Nanobody design against Rhizobium RepC

The target is the plasmid replication protein RepC from Rhizobium, possibly a single domain of it: MSPGVKPSKPDKPKVEPLKAFSIGVMLKACQQLADYGPGGAVGSWRDLMSAAVVVRSMLGISPSAYQDACEVMGPENAAVAVGCILERANLINSPGVYLRDLTRRAERDQFSLGPVIMALLRNNGGRLLQVV

Starting nanobody, numbered sequentially along the chain: QVKLQQSGGGLVQPGGSLRLSCAASESISSNDLMGWYRQAPGNQRELVATIFRGDITYYADSVKGRFTISRDNAKNTVYLQMNNLEPGDTAVYYCNLQITTPGGLSFKYWGQGTQVTVSS

Predicted starting complex, target first:
């Protein structure tokens, strides 16, 4: 294989993972995030991103850390990452440092939100049974 | 399993004050998220206030400046001081504790509910 095989579309995987998960699935994984949406709910990706800005501030994640995450992984993925951090907030001593580490891993193609989302869905198994 | 025992509440006139308490049966880490939710008849349960690490707080817009969440870690207790109460604050109030274990399991614990009624 020649050296000409290079990643030609690094930005497309960010959009595709979001399309692979509906907002409803994302909210089942990141259940706390919805409470911080406009009017106390999240019904759209715009609402989810708005909730993430509130939660980012509450968790003490600096504006620059969040902006860097948005530039590297896209604003929808950055918002979901904040929601995932919220779900584990009691375990994370420095959410800002944590997000910067995720951002650096994403820059090196060593991080994807999909596995994090799937882990949260498995660990929230009682909520899957409550979809009725 | 953690039990959340609520106290306080009752009937009060508009402009009045109440203090709700919620005591946990077990020690609570300062990193654990605790909060207050409320539910009026026919409505969804809504977040009122959250406390993180004992001093970082969030309030719903409808209660900002009137309600104060606080926490006494020695007593494993969270409080909601409600001032300048309005009829729209009438609801059952629920204390909430959210814990995620190192293994990734998430648990939500709810208090039994405390009725708050604001009417003349």
């Amino acid at each position: 294989m020649s050296p000409g095989v290079k990643p030609s579309k690094p930005d497309k995987p960010k959009v595709e993972p979001l399309k692979a998960f509906s907002i409803g699935v994302m909210l089942k994984a990141c259940q706390q995030l919805a409470d911080y949406g406009p009017g106390g709910a999240v019904g759209s990706w715009r609402d989810l991103m708005s909730a993430a800005v509130v939660v980012r501030s509450m968790l003490g994640i600096s504006p620059s850390a969040y902006q860097d995450a948005c530039e590297v992984m896209g604003p929808e993925n950055a918002a979901v990452a904040v929601g995932c951090i919220l779900e584990r907030a009691n375990l994370i001593n420095s959410p800002g440092v944590y997000l910067r580490d995720l951002t650096r891993r994403a820059e090196r193609d060593q991080f994807s939100l999909g596995p994090v989302i799937m882990a949260l869905l498995r660990n929230n198994g009682g909520r899957l049974l409550q979809v009725v | 399993q953690v039990k959340l025992q609520q106290s306080g509440g009752g009937l009060v006139q508009p402009g009045g004050s109440l203090r709700l308490s919620c005591a946990a049966s077990e020690s609570i880490s300062s990193n654990d998220l605790m909060g207050w939710y409320r539910q009026a008849p026919g409505n969804q349960r809504e977040l009122v206030a959250t406390i993180f690490r004992g001093d970082i707080t969030y309030y719903a817009d409808s209660v900002k400046g009137r309600f104060t969440i606080s926490r006494d870690n020695a007593k494993n207790t969270v409080y909601l001081q409600m001032n300048n109460l309005e009829p729209g604050d009438t609801a059952v109030y629920y204390c909430n504790l959210q814990i995620t274990t190192p293994g990734g399991l998430s648990f939500k614990y709810w208090g039994q509910g405390t009725q708050v009624t604001v009417s003349s």

All structures here are predicted, and every binding outcome is computed from their interfaces rather than measured.

The first round modifies the binder through G103W, and its predicted affinity for the target falls. G103, in CDR3, only grazes target N123, and with tryptophan there the complex has no reliable pose. Glycine allows backbone turns that other residues resist, so the loop may need that freedom, or may lack room for a large ring.

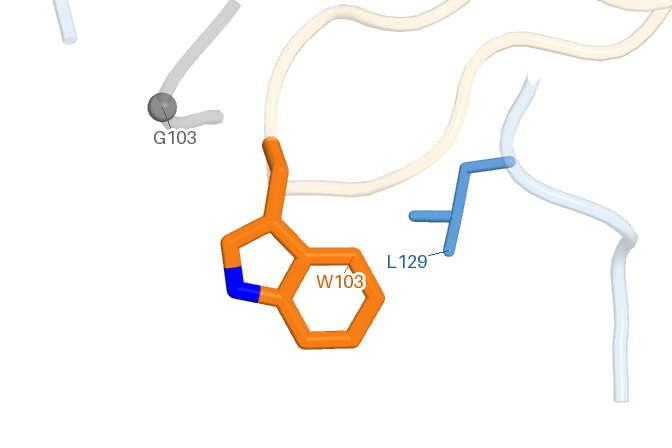
G103W near target L129, with the old side chain in gray, the new one in orange and target residues in blue. Throughout, dashed lines are the polar contacts of just the one model drawn; a bond that most other predictions lack is treated as absent in the text.

The R53S variant is predicted to be a much weaker binder than the working design, which is still the starting sequence. R53, in CDR2, hydrogen bonds to the backbone of target I92 and N93 and rests against N93. The serine variant cannot be placed with confidence. Serine is probably too short to reach the loop backbone that arginine's long side chain contacts.

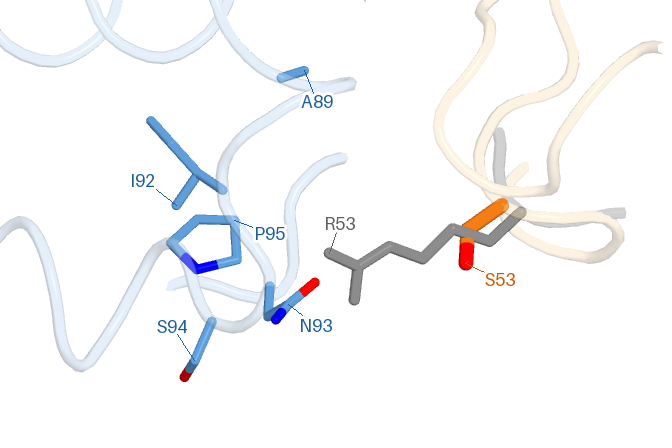
R53S laid onto the earlier design's pose, with target A89, I92, N93, S94 and P95.

For T101E, the model expects binding to hold, and the mutation is not kept. Threonine and glutamate at this CDR3 position both just brush target L91. The added length and negative charge find no new partner.

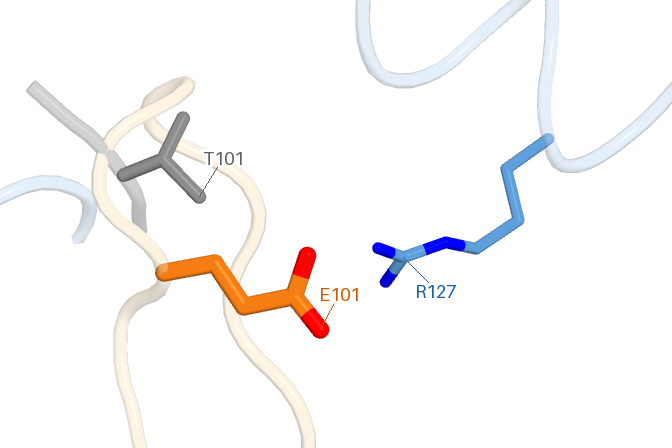
T101E with target R127.

Against the target, D32A makes for a much better binder in the prediction. This CDR1 residue has only marginal contact with target N90, as either aspartate or alanine. Nearby, binder N31 gains a hydrogen bond to target N93, while binder R53 loses its bond to the backbone of target I92. That exchange hardly explains so large a gain. One possibility is that the aspartate pays a cost for shedding water at the interface without finding a partner for its charge. D32A joins the working design.

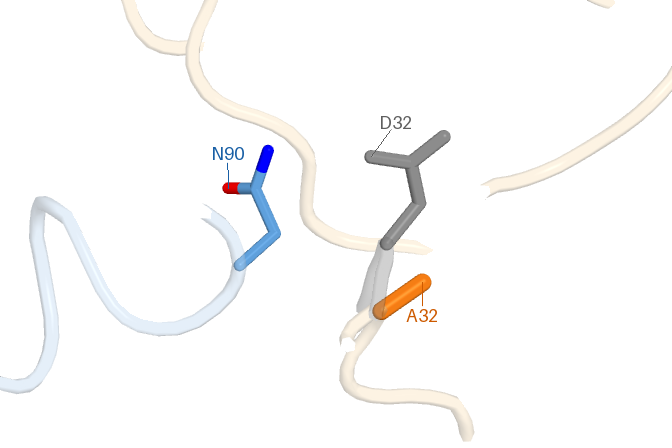
D32A with target N90.

Predicted affinity after F52A is sharply reduced. F52, in CDR2, lies against target L59, A89 and P95, a nonpolar patch well suited to a phenyl ring. Alanine gives up these contacts and is left skimming target M58. Its methyl group presumably cannot fill the space the ring leaves.

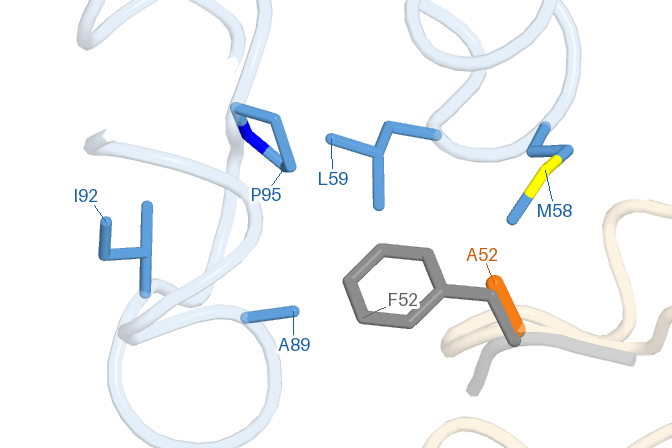
F52A among target M58, L59, A89, I92 and P95.

If L105D is made, the binder is expected to bind about equally well. L105, in CDR3, leans on target N123, whereas aspartate lies against target R127. An acid beside an arginine looks attractive, but no salt bridge appears, and one contact seems simply to replace another. The working design keeps its leucine.

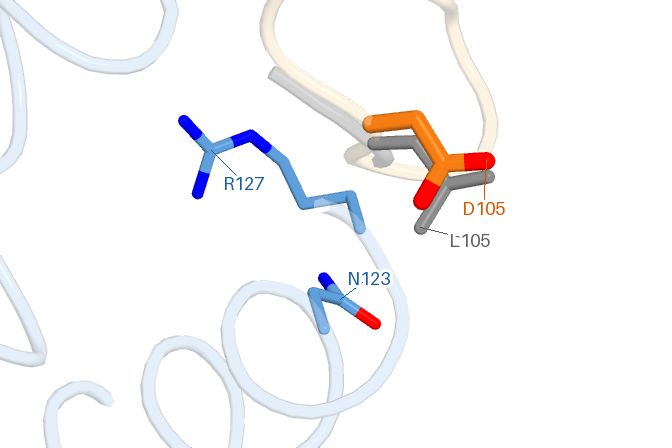
L105D with target N123 and R127.

Through Y58Q, the binder's modelled affinity falls steeply. Y58, in CDR2, covers V54, S57 and M58 on a target helix, and the glutamine variant yields no dependable pose. Glutamine is polar like the tyrosine hydroxyl but lacks the broad ring, which is probably what this largely nonpolar surface needs.

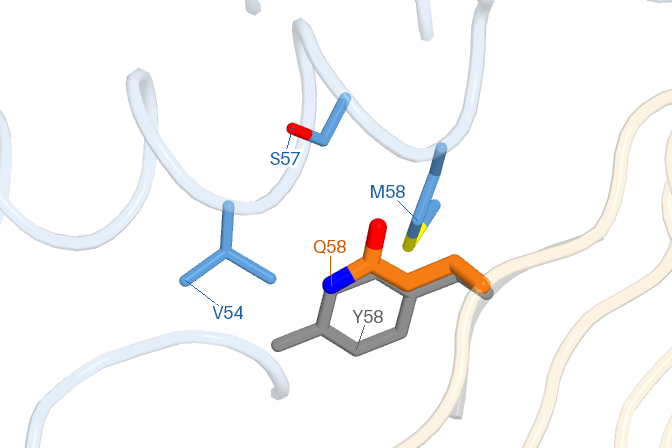
Y58Q with target V54, S57 and M58.

The F52Q variant comes out as a far weaker predicted binder than the working design. The phenylalanine's contacts with target L59, A89 and P95 give way to a complex too uncertain to interpret. Glutamine restores some of the bulk that alanine lacks, but its amide is likely a poor match for hydrocarbon neighbours.

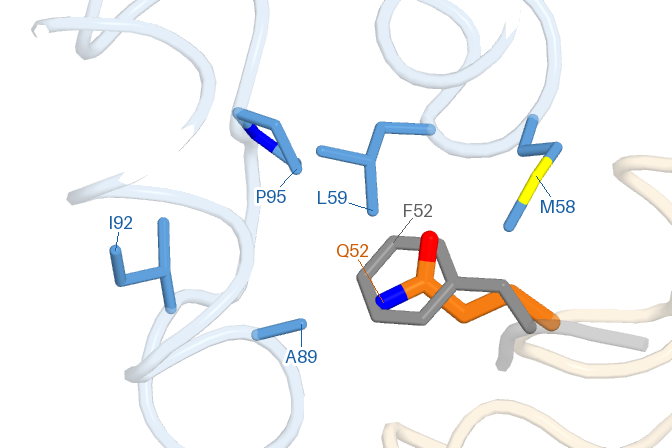
F52Q among target M58, L59, A89, I92 and P95.

For T100V, binding is expected to fall. T100, in CDR3, hydrogen bonds through its hydroxyl to the backbone of target E87, bonds through its own backbone to target N90, and touches target L91. Valine keeps the N90 bond and settles against target R88, but loses the E87 bond and the L91 contact. The two side chains are nearly the same shape, which points to the missing hydrogen bond as the cause.

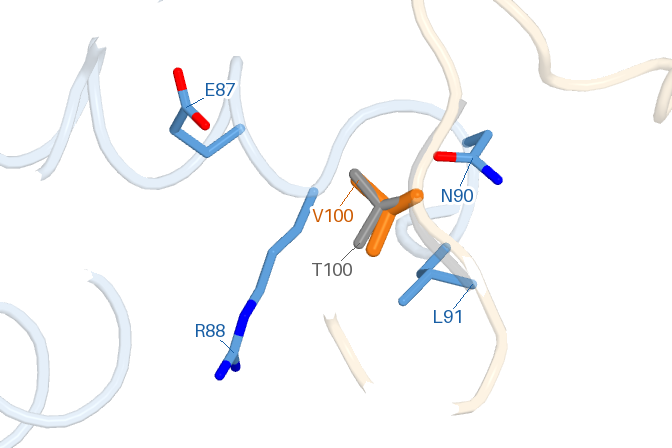
T100V with target E87, R88, N90 and L91.

K108R makes for a worse binder, according to the prediction. K108, in CDR3, forms a salt bridge with target D35. Arginine preserves the bridge and adds contact with target Q32, so the contacts do not account for the decline. Keeping the charge is no guarantee of keeping the outcome.

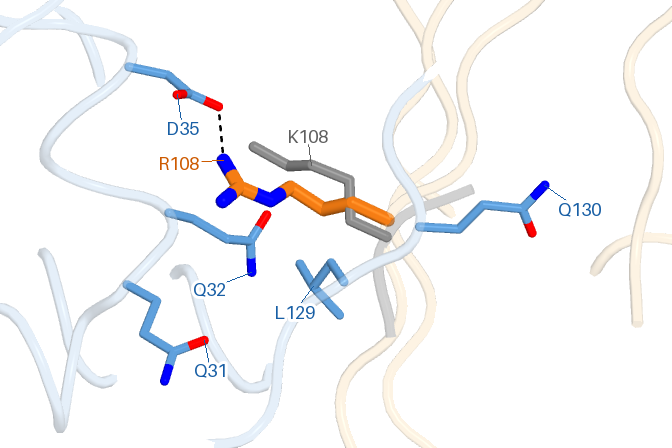
K108R with target Q31, Q32, D35, L129 and Q130.

Computed affinity after F52W is greatly reduced. Tryptophan meets the same target residues as phenylalanine: L59, A89 and P95. The binder even gains contacts elsewhere, with T100 against target E87, Y109 against target V131, and a backbone-to-backbone hydrogen bond from K108 to that same valine. None of this explains the loss. Taken with alanine and glutamine, the result suggests a site sensitive to both size and polarity, where the larger ring may fit with strain.

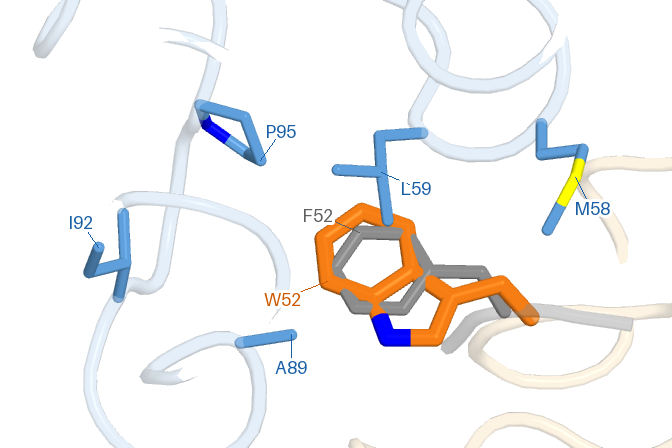
F52W among target M58, L59, A89, I92 and P95.

If G103D is made, the binder is predicted to bind much worse. Glycine's faint touch on target N123 disappears, and aspartate finds no lasting contact. Elsewhere, binder Y37, in the framework, moves its hydrogen bond from target Y36 to D35, and binder Q98 gains one to target Q32. Binder K108 loses its salt bridge to target D35, and binder Y58 leaves target S57. Since two very different replacements both do harm at 103, the loop's shape probably depends on glycine.

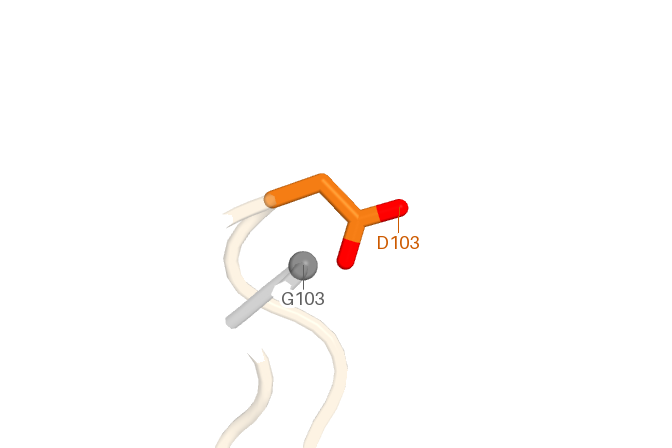
G103D, with no target residue close enough to be drawn.

With the binder modified through T100W, its predicted affinity holds roughly steady. Threonine's contacts with target E87 and L91 and its backbone bond to target N90 are replaced: tryptophan hydrogen bonds to the backbone of target L86 and lies against A89 and N90. Binder R53 gains bonds to the backbone of target A89 and I92, and binder Q98 gains one to target Q32. In exchange, binder N31, Y37 and F52 lose contacts with target N93, Y36 and P95, respectively. Unlike valine, tryptophan has an NH to donate, which may be why it can stand in for threonine. It is not carried forward.

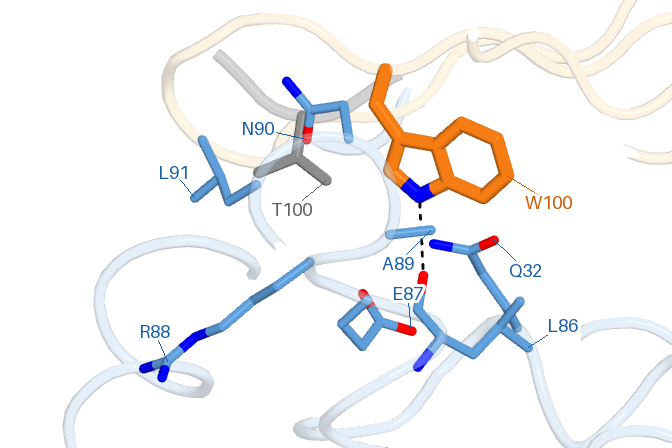
T100W with target Q32 and the stretch from L86 to L91.

The G104I variant is, by prediction, a much weaker binder than the working design. The backbone of G104, in CDR3, hydrogen bonds to target N123, while isoleucine rests on target R88 instead. Binder T100 and S106 pick up contacts with target E87 and Q32, respectively, but binder N31 loses its bond to target N93. A branched side chain restricts the backbone, and may prevent the turn that presents this residue to target N123.

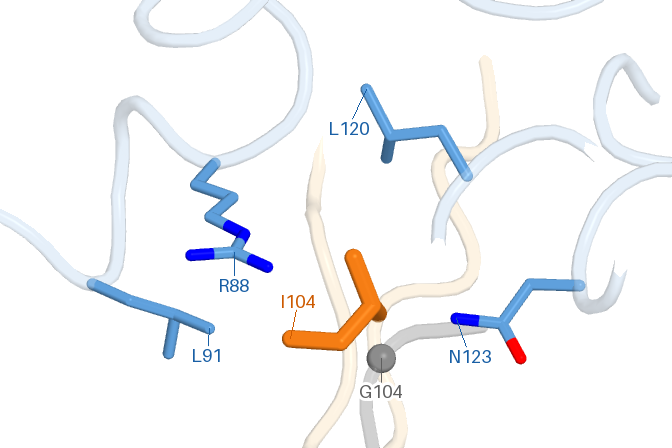
G104I with target R88, L91, L120 and N123.

For F107I, the model expects binding to rise. F107, in CDR3, has no consistent target contact, and isoleucine only just reaches target L129. Most of the change lies elsewhere. Binder N31 shifts its hydrogen bond from target N93 to the backbone of I92, binder Y37 shifts its own from target Y36 to D35, and binder L33 comes to rest on target L86. Binder F52 loses touch with target A89. The benefit is probably indirect, with the smaller side chain letting the binder seat a little differently. F107I joins D32A in the working design.

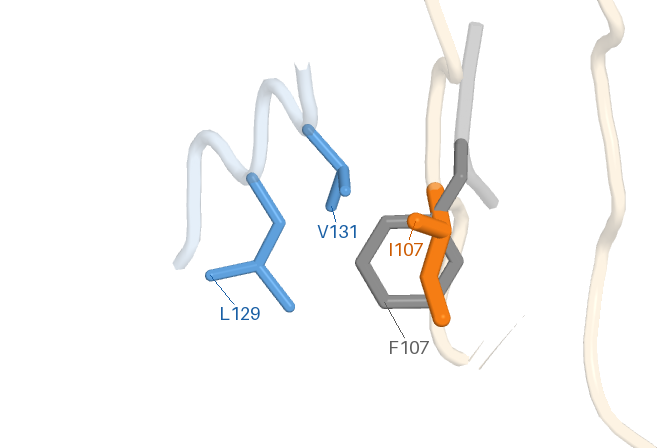
F107I with target L129 and V131.

Against the target, T100I makes for a far worse predicted binder. Isoleucine keeps threonine's contact with target R88 and L91 and also touches N90, but the hydrogen bonds to target N90 and the E87 backbone are both gone. The pose shifts, undoing the new contacts of binder N31, L33 and Y37, while binder F52 returns to target A89 and binder I56 meets target G60. As with valine, nonpolar packing appears unable to replace a hydrogen bond to the target backbone.

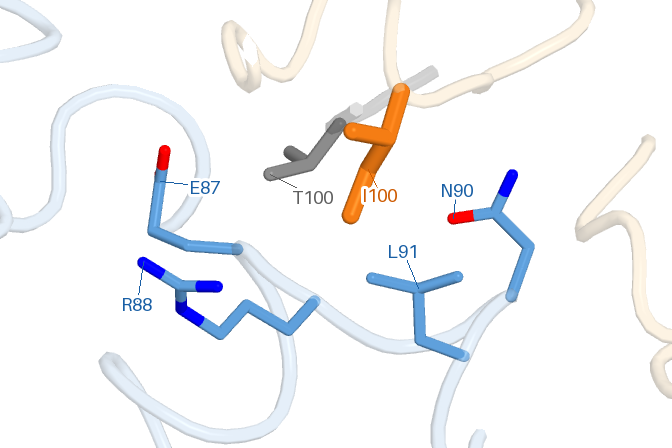
T100I with target E87, R88, N90 and L91.

Modelled affinity after T101D is much reduced. Aspartate, like threonine, has only a glancing contact with target L91, yet the pose moves. Binder N31 and Y37 revert to bonding with target N93 and Y36, binder L33 leaves target L86, and binder I56 reaches target G60. Glutamate was neutral on the starting design, so negative charge alone is an unlikely cause. Aspartate holds its charge closer to the backbone and may disturb the loop, though the two acids were tested in different backgrounds.

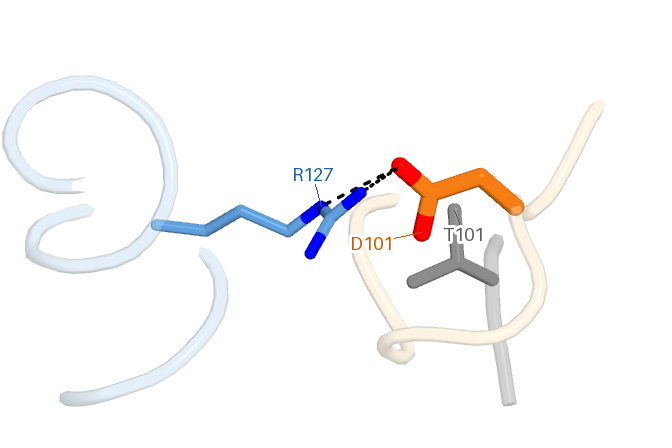
T101D with target R127.

If L105I is made, binding is expected to stay about the same. In the working design, L105 now lies against target L129. Isoleucine loses that contact and lightly touches target N123, while binder I99 gains contact with target N90. Together with the aspartate result, this suggests a tolerant position. The mutation is not kept.

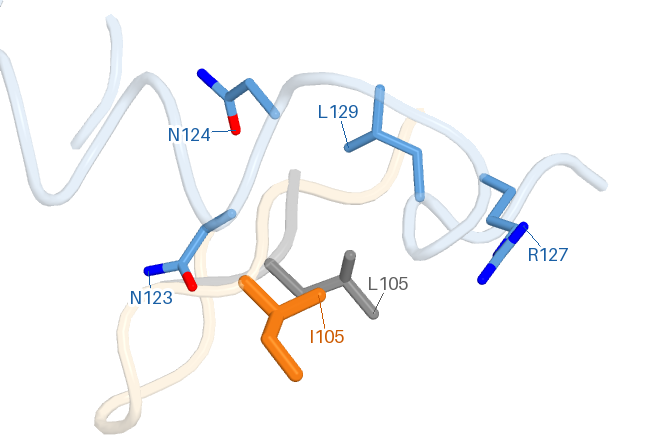
L105I with target N123, N124, R127 and L129.

The best design overall is D32A+F107I. It is predicted to bind far better than the starting nanobody, with moderate confidence in the modelled interface.

Final sequence: QVKLQQSGGGLVQPGGSLRLSCAASESISSNALMGWYRQAPGNQRELVATIFRGDITYYADSVKGRFTISRDNAKNTVYLQMNNLEPGDTAVYYCNLQITTPGGLSIKYWGQGTQVTVSS

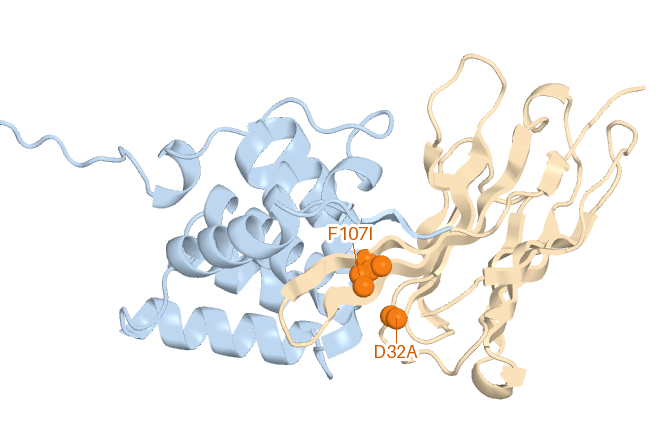
The final complex, with the target in pale blue, the binder in pale orange and the side chains that differ from the start as orange spheres.

The predictions favor a binder that covers RepC's nonpolar patches with well-sized aromatic rings and hydrogen bonds to the backbone around target residues 86 to 93. In CDR2, that means phenylalanine at 52 against target L59 and P95, and tyrosine at 58 over target Y36, V54 and M58. Arginine at 53 is strongly preferred to serine in the starting design, although its contacts are not a steady feature of the final one. In CDR3, position 100 does best with a side chain that can donate a hydrogen bond, either threonine or tryptophan. Binder N31, L33, Y37, L47, T50, I56 and Q98 also line the final interface, but none was varied.

Both predicted gains come from positions with little direct contact, where the preference is for a smaller aliphatic residue: alanine at binder 32 and isoleucine at 107. Position 105 accepts either replacement tried, without benefit. The predictions argue against replacing the binder's glycines at 103 and 104, shrinking or enlarging the ring at 52, and putting glutamine at 52 or 58, valine or isoleucine at 100, aspartate at 101, or arginine in place of lysine at 108.